# Side-chain mutations in a minibinder against a HIT family protein

Target, a HIT family protein: MAASQFFIAETEKWLVNHRANSALPGYLIIASKTSANDLFDLPDDTLREIGPLLALSQAVLKQELGAPRVYIGRYGHVSGLAFHFHVIPIYDWVETLFWQDVRYRALGQFAEGEGETETDGAELTLFVWREFCERLQPPPIEGPTVPEAIELLRQTMHLSLQAI

Starting minibinder, 67 residues: MTKRERKKKAKREALEEFIDFLENDPINQPKGDDDEEPTGNGAADVRERKALAQFIIDRLKRKIAAL

Predicted complex (target, then binder):
Amino acid sequence: MAASQFFIAETEKWLVNHRANSALPGYLIIASKTSANDLFDLPDDTLREIGPLLALSQAVLKQELGAPRVYIGRYGHVSGLAFHFHVIPIYDWVETLFWQDVRYRALGQFAEGEGETETDGAELTLFVWREFCERLQPPPIEGPTVPEAIELLRQTMHLSLQAI
Amino acid sequence: MTKRERKKKAKREALEEFIDFLENDPINQPKGDDDEEPTGNGAADVRERKALAQFIIDRLKRKIAAL
């Protein structure tokens, strides 16, 4: 079977897939259909689609899956890869697991007088990758399963993209 | 050593321990010895993981240097 089991939606220029090896429901990879690998190399029509698509993706994750925050990241440094964004739903229960983990909790124990921890979204992103994308037995999830999230997002994004 | 100095030392040591964790974590190492390309839509590139881990390490080293 092809990667179509992770397919969620597409526009003329972009593909929206659930991340293939993510146990975190609603983790999206939004990839350009072009061969360009840098933002400034993307054609104008491709660039014009991405802002609305990212905004829609954020809204759907917040509204349909209850993600209070959504990280949107570009991490690629290697030419030759299709340009893509990571769109990561940061559920409250995930952040709770992060701060309960003794390896990461130490990053917060010295946050005094500044109102901030020694971390930002980067460490939490690595935590998500380690625990939900790389680990053989990921932590238990709360809410919809990955297949349920894919089906919900297919329905919601299809309708919204028809209206664009 | 003052209380303030003890806190700075403890903070430095905790951050150094976290850096060591990242540097030695198997998930931040390339899988296999081949130059396999990322596969399929929705796949992530192992080089993205390494780049993010290194970005975090560098940032934390700058924080340690500022203590």

The binder has two helices joined by a long loop. Helix 1 lies along target residues Arg103 to Phe110, while helix 2 runs from the target's His84 and His86 along its helix spanning Ala122 to Glu134. All structures and binding outcomes here are computed predictions, not measurements. Each mutant is built from and compared with the parent, the best design up to that point.

## The binding face of helix 2

The A44L/E48F mutant ranks lower than the parent. Leu44 reaches the target's Tyr75, His86 and Trp129, which alanine did not. Phe48 stays against target Tyr75 but cannot make the glutamate's hydrogen bonds to His84 and His86. Either mutation could be responsible.

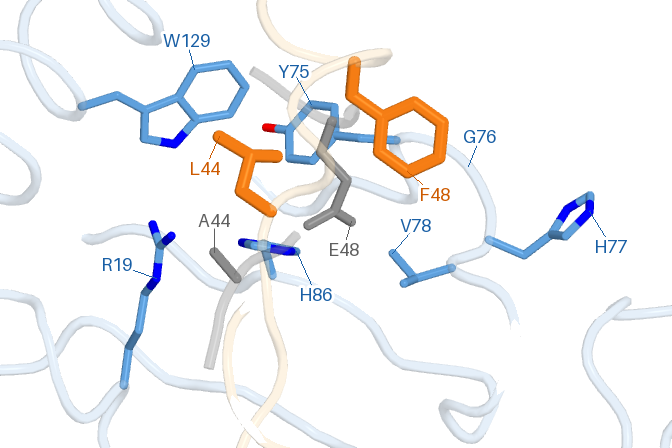
E48F and A44L near target Tyr75, His86 and Trp129, with old side chains gray, new ones orange and target residues blue. The close-ups each come from a single predicted structure, whose polar contacts are dashed; the discussion ignores those that don't recur across predictions.

Together, L15F, L52K, A53T and R59S are predicted to diminish binding sharply, and the mutant cannot be placed reliably on the target. In the parent, Leu52 nestles among the target's Tyr75, Ala122, Thr125, Leu126 and Trp129. A charged lysine plausibly suits this largely nonpolar pocket poorly, though Ser59 also gives up the arginine's pairing with target Asp120 and Glu123.

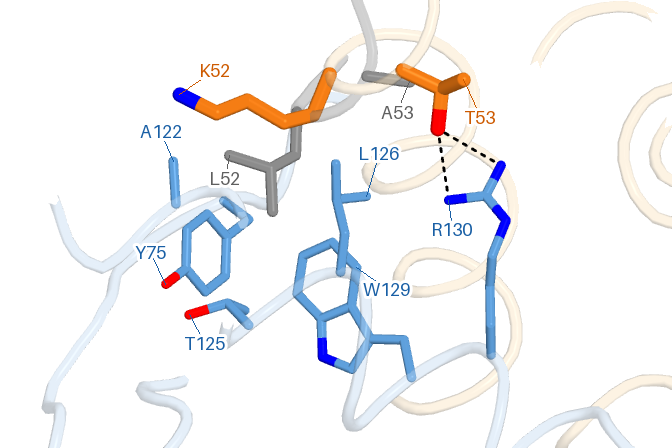
L52K and A53T with target Tyr75, Leu126 and Trp129.

A10L/R49K/L52I/A53G also ranks far lower. Leu10 still meets target Phe110, and Lys49 keeps the salt bridge to Glu134, but neither Ile52 nor Gly53 holds contact with target Leu126. Isoleucine's different branching and glycine's low helix propensity may both contribute.

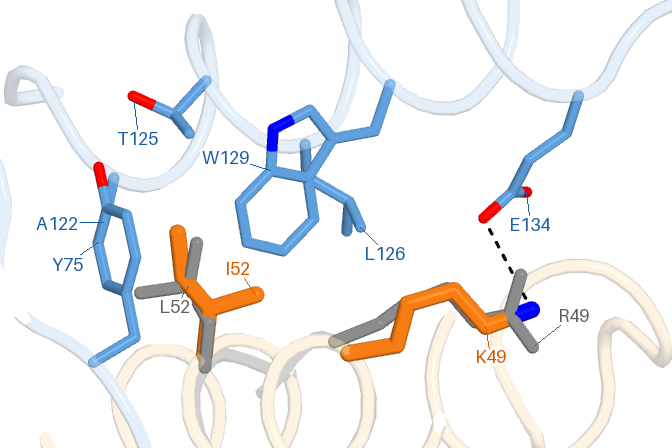
L52I and R49K with target Leu126, Trp129 and Glu134.

A44W with R49V is predicted to diminish binding. Trp44 adds contact with the target's Leu81, His84 and Trp129, while Val49 stays beside Trp129 but loses the salt bridge to Glu134. Binder Glu48 also loses its bonds to the histidines. The added bulk apparently does not repay these polar losses.

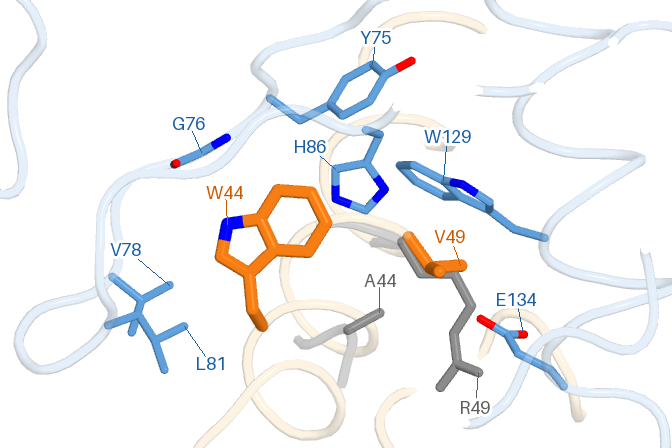
A44W and R49V near target Leu81, Trp129 and Glu134, with the old binder superposed on the new pose.

## The loop and the outer contacts

T39L leaves the ranking essentially unchanged. Neither threonine nor leucine at this loop position makes lasting contact with the target, so the extra nonpolar surface seems to go unused.

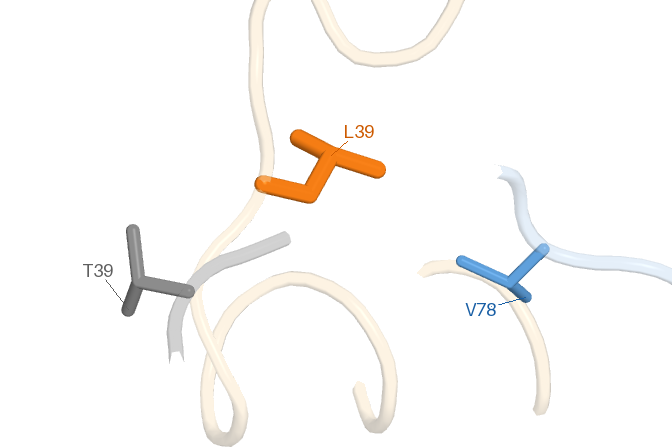
T39L with target Val78, showing the old binder superposed on the new pose.

K11I/R59N likewise ranks level with the parent. Ile11 keeps contact with target Phe110 but loses the lysine's salt bridge to Glu118, and Asn59 no longer pairs with Asp120 and Glu123. The binder settles differently, bringing its Leu15 and Lys63 against Phe110, which may compensate.

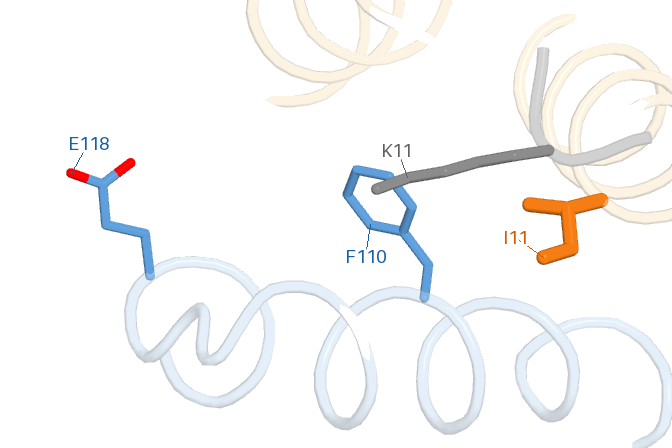
K11I beside target Phe110 and Glu118.

I27K has no appreciable effect on predicted binding. The binder's Ile27 rests against target Arg130 and Glu134, whereas lysine only grazes Glu134 and forms no salt bridge.

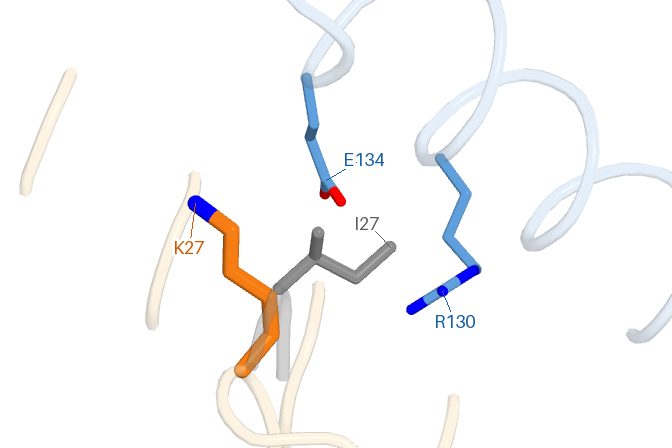
I27K with target Arg130 and Glu134.

I27M is predicted to boost binding, and this mutant becomes the parent. Methionine meets the same target residues as isoleucine, and its flexible chain may fit them more comfortably. The contacts do not explain the gain, especially as binder Glu48 loses its hydrogen bonds to His84 and His86. Those bonds therefore appear dispensable in some settings.

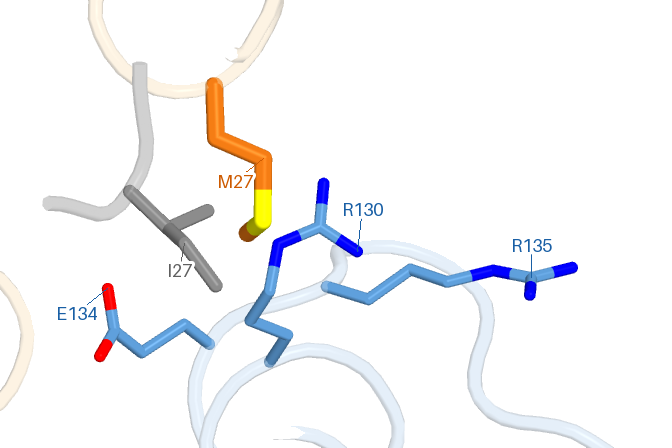
I27M with target Arg130, Glu134 and Arg135.

R59Y ranks far lower. Tyrosine lies against target Glu118 instead of pairing with Asp120 and Glu123, and binder Phe55 leaves target Ala122. Since the mutant carrying Asn59 tolerates the loss of these salt bridges, charge is probably only part of the reason. The bulky ring may also fit this acidic patch badly.

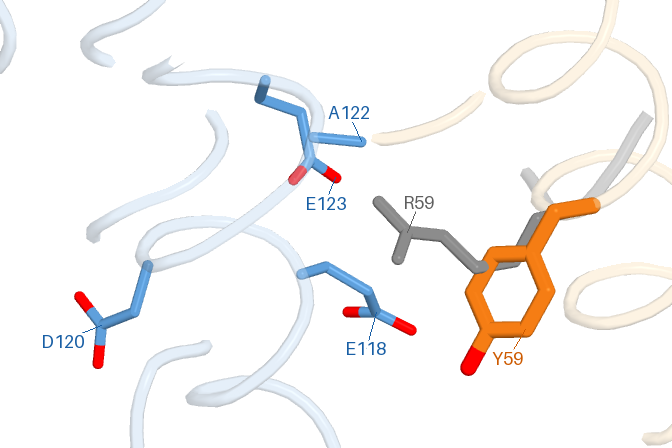
R59Y among target Glu118, Asp120 and Glu123.

## The target's strands and the flank along helix 1

M27I with D45F ranks higher and is carried forward. Binder Asp45 made a salt bridge to target Arg19 and a hydrogen bond to Asn21. Phe45 instead lies against Arg19, Ile29, Leu81 and His86. Because position 27 simply reverts, this mutant differs from the start by D45F alone, so the gain can be assigned to phenylalanine, probably through burial of nonpolar surface.

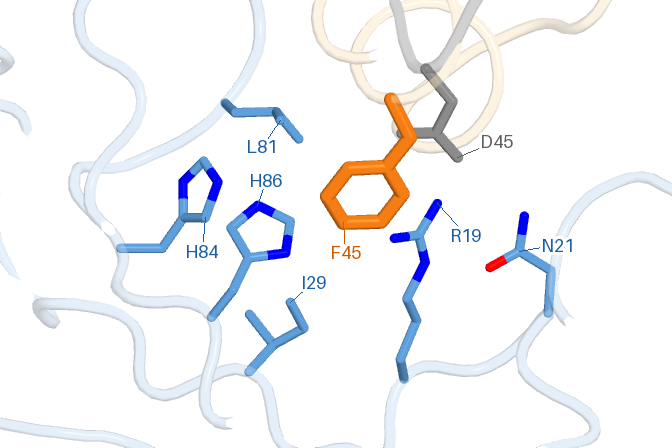
D45F with target Arg19, Ile29, Leu81 and His86.

A10E/K11M/P30Y is predicted to boost binding further and becomes the parent. Tyr30 hydrogen-bonds to target Asn21 and leans on Glu134, where proline made no lasting contact. Met11 retains target Phe110 while giving up Glu118, and Glu10 only brushes Phe110. Binder Asp25 also gains a salt bridge to target Arg135. The new loop contacts are a plausible cause, but no mutation is isolated.

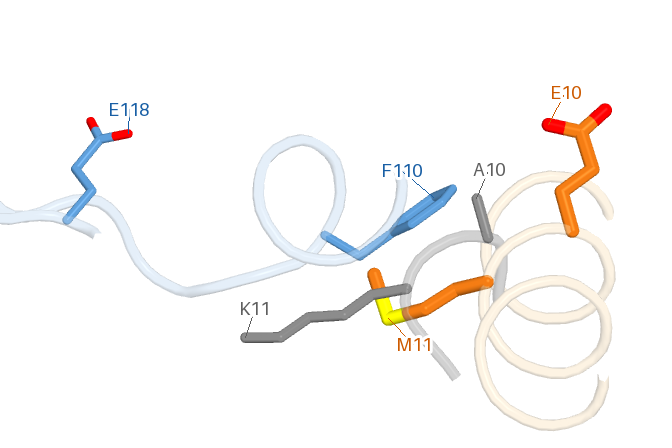
K11M and A10E with target Phe110 and Glu118.

Predicted binding is greatly diminished by F21M/A44N/R47G. Met21 keeps target Arg103 and reaches Arg130 but loses the aromatic neighbor Tyr104. Gly47 nearly abandons target Val78, on which the arginine rested, and may loosen helix 2. Asn44 gains hydrogen bonds to target Arg19 and Asn21, yet the binder moves and its Asp25 parts from Arg135.

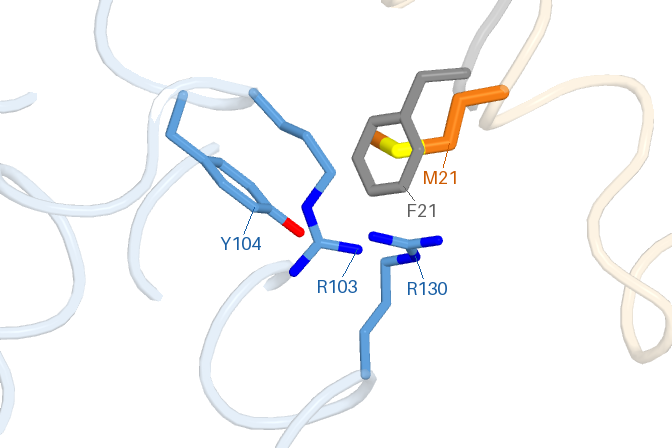
F21M with target Arg103, Tyr104 and Arg130.

R12K/T39L/N41F/A53E ranks higher and replaces the parent. Asn41 only skimmed the target, whereas Phe41 sits among its Ile29, Ala31, Leu81, Ala82 and His84, a mostly nonpolar surface suited to an aromatic ring. Glu53 keeps contact with target Leu126 and adds a salt bridge to Arg130. Leu39, neutral earlier, now rests on the target's Leu15, while position 12 stays off the interface. The credit cannot be divided among these mutations.

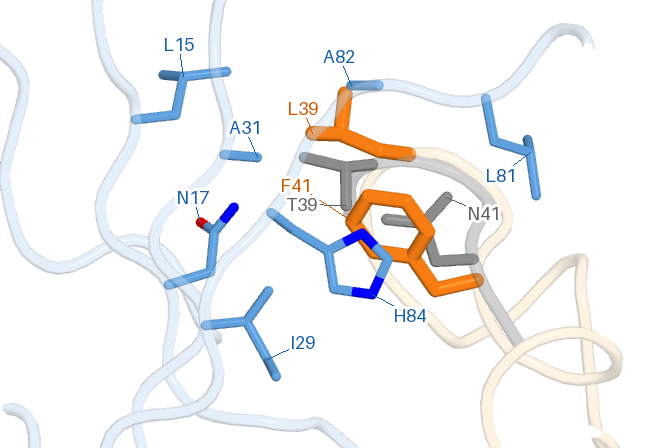
N41F and T39L with target Leu15, Ile29, Ala31, Leu81 and His84.

L15F/A44G/F45A is predicted to diminish binding strongly. Binder Phe15 improves contact with target Ala106 and Phe110, but Ala45 cannot reach Ile29 and His86 as phenylalanine did, and Gly44 loses its light contact with Val78 and Leu81. Binder Tyr30 also detaches. Removing the ring at 45 is a likely cause, consistent with the earlier gain from D45F.

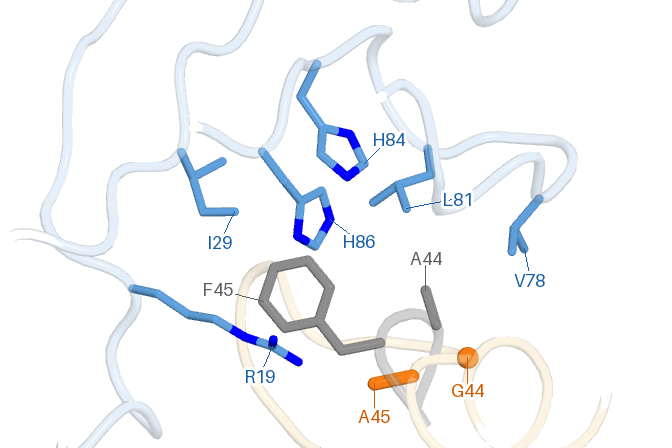
F45A and A44G near target Arg19, Ile29, Leu81 and His86.

## The helix faces and the loop between them

M11L/F21W/Y30R ranks about even with the parent, which is retained. Leu11 stays on target Phe110 and adds Gln109, and Trp21 preserves the phenylalanine's contacts with Arg103 and Tyr104. Arg30 exchanges the tyrosine's hydrogen bond to target Asn21 for one to the Glu134 backbone. Each replacement appears able to fill a similar role.

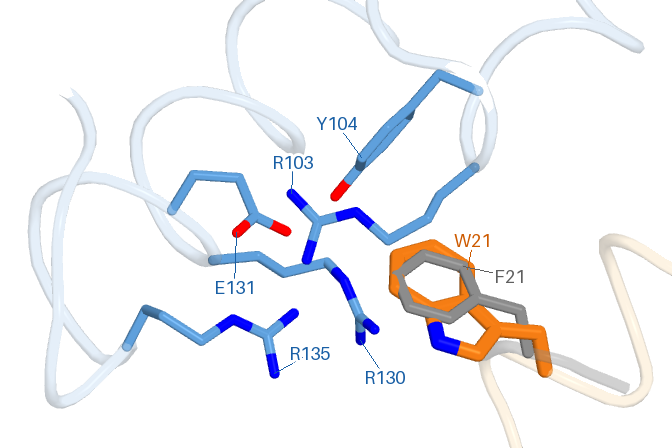
F21W with target Arg103, Tyr104 and Arg130.

The G40V/V46P/E53R/I56L mutant ranks far lower, and no dependable bound structure emerges. In the parent, Gly40 and Val46 hardly meet the target, Glu53 pairs with its Arg130, and Ile56 lies against Ala122, Glu123 and Leu126. Proline could disrupt helix 2, valine could restrict the loop, and Arg53 would face a like charge. These explanations remain inferences.

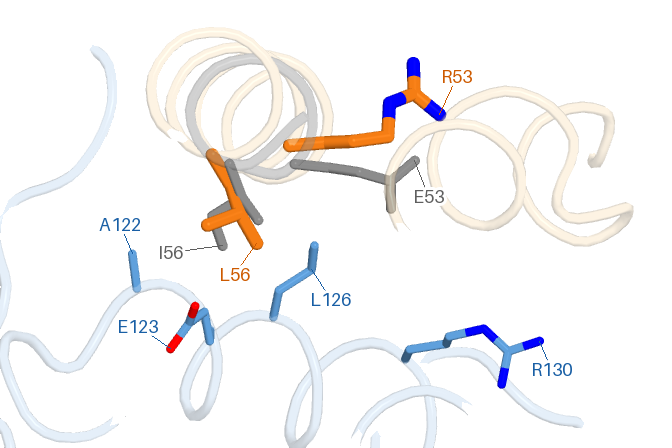
I56L and E53R with target Ala122, Glu123, Leu126 and Arg130.

## The whole interface

The best design is the R12K/T39L/N41F/A53E mutant, which also inherits A10E, K11M, P30Y and D45F. It ranks far higher than the starting binder, and its interface is predicted with confidence.

Final sequence: MTKRERKKKEMKEALEEFIDFLENDPINQYKGDDDEEPLGFGAAFVRERKALEQFIIDRLKRKIAAL

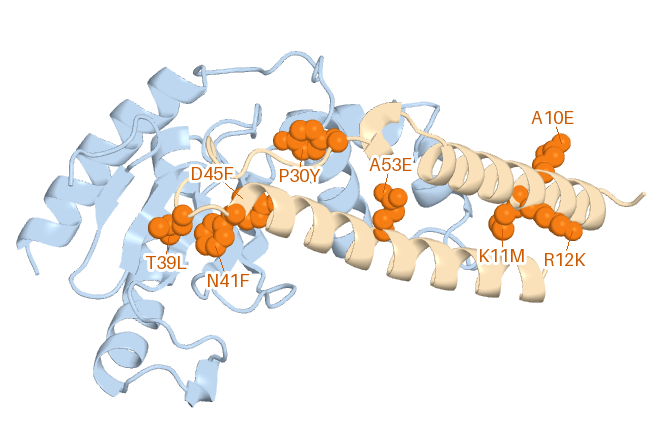
The final complex, with the target pale blue, the binder pale orange and side chains that differ from the start shown as orange spheres.

The predictions favor a nonpolar core on helix 2. Phenylalanines at binder positions 41 and 45 cover the target surface around Ile29, Leu81 and the histidines, with the clearest evidence for Phe45. Leu52 and Ile56 sit against the target's Ala122 and Leu126. On helix 1, aromatic side chains at 18 and 21 meet target Arg103 and Tyr104, and a nonpolar residue at 11 suits Phe110.

Around this core, the favored design matches polar partners. Binder Glu48 faces target His84 and His86, Arg49 pairs with Glu134, Glu53 with Arg130, Asp25 with Arg130 and Arg135, and Arg59 with Asp120 and Glu123. Tyrosine or arginine at 30 provides a hydrogen bond from the loop.

The predictions argue directly against tyrosine at 59. From combined mutants only, they also caution against shrinking Phe45, replacing Leu52 or Ala44, and introducing glycine or proline into helix 2.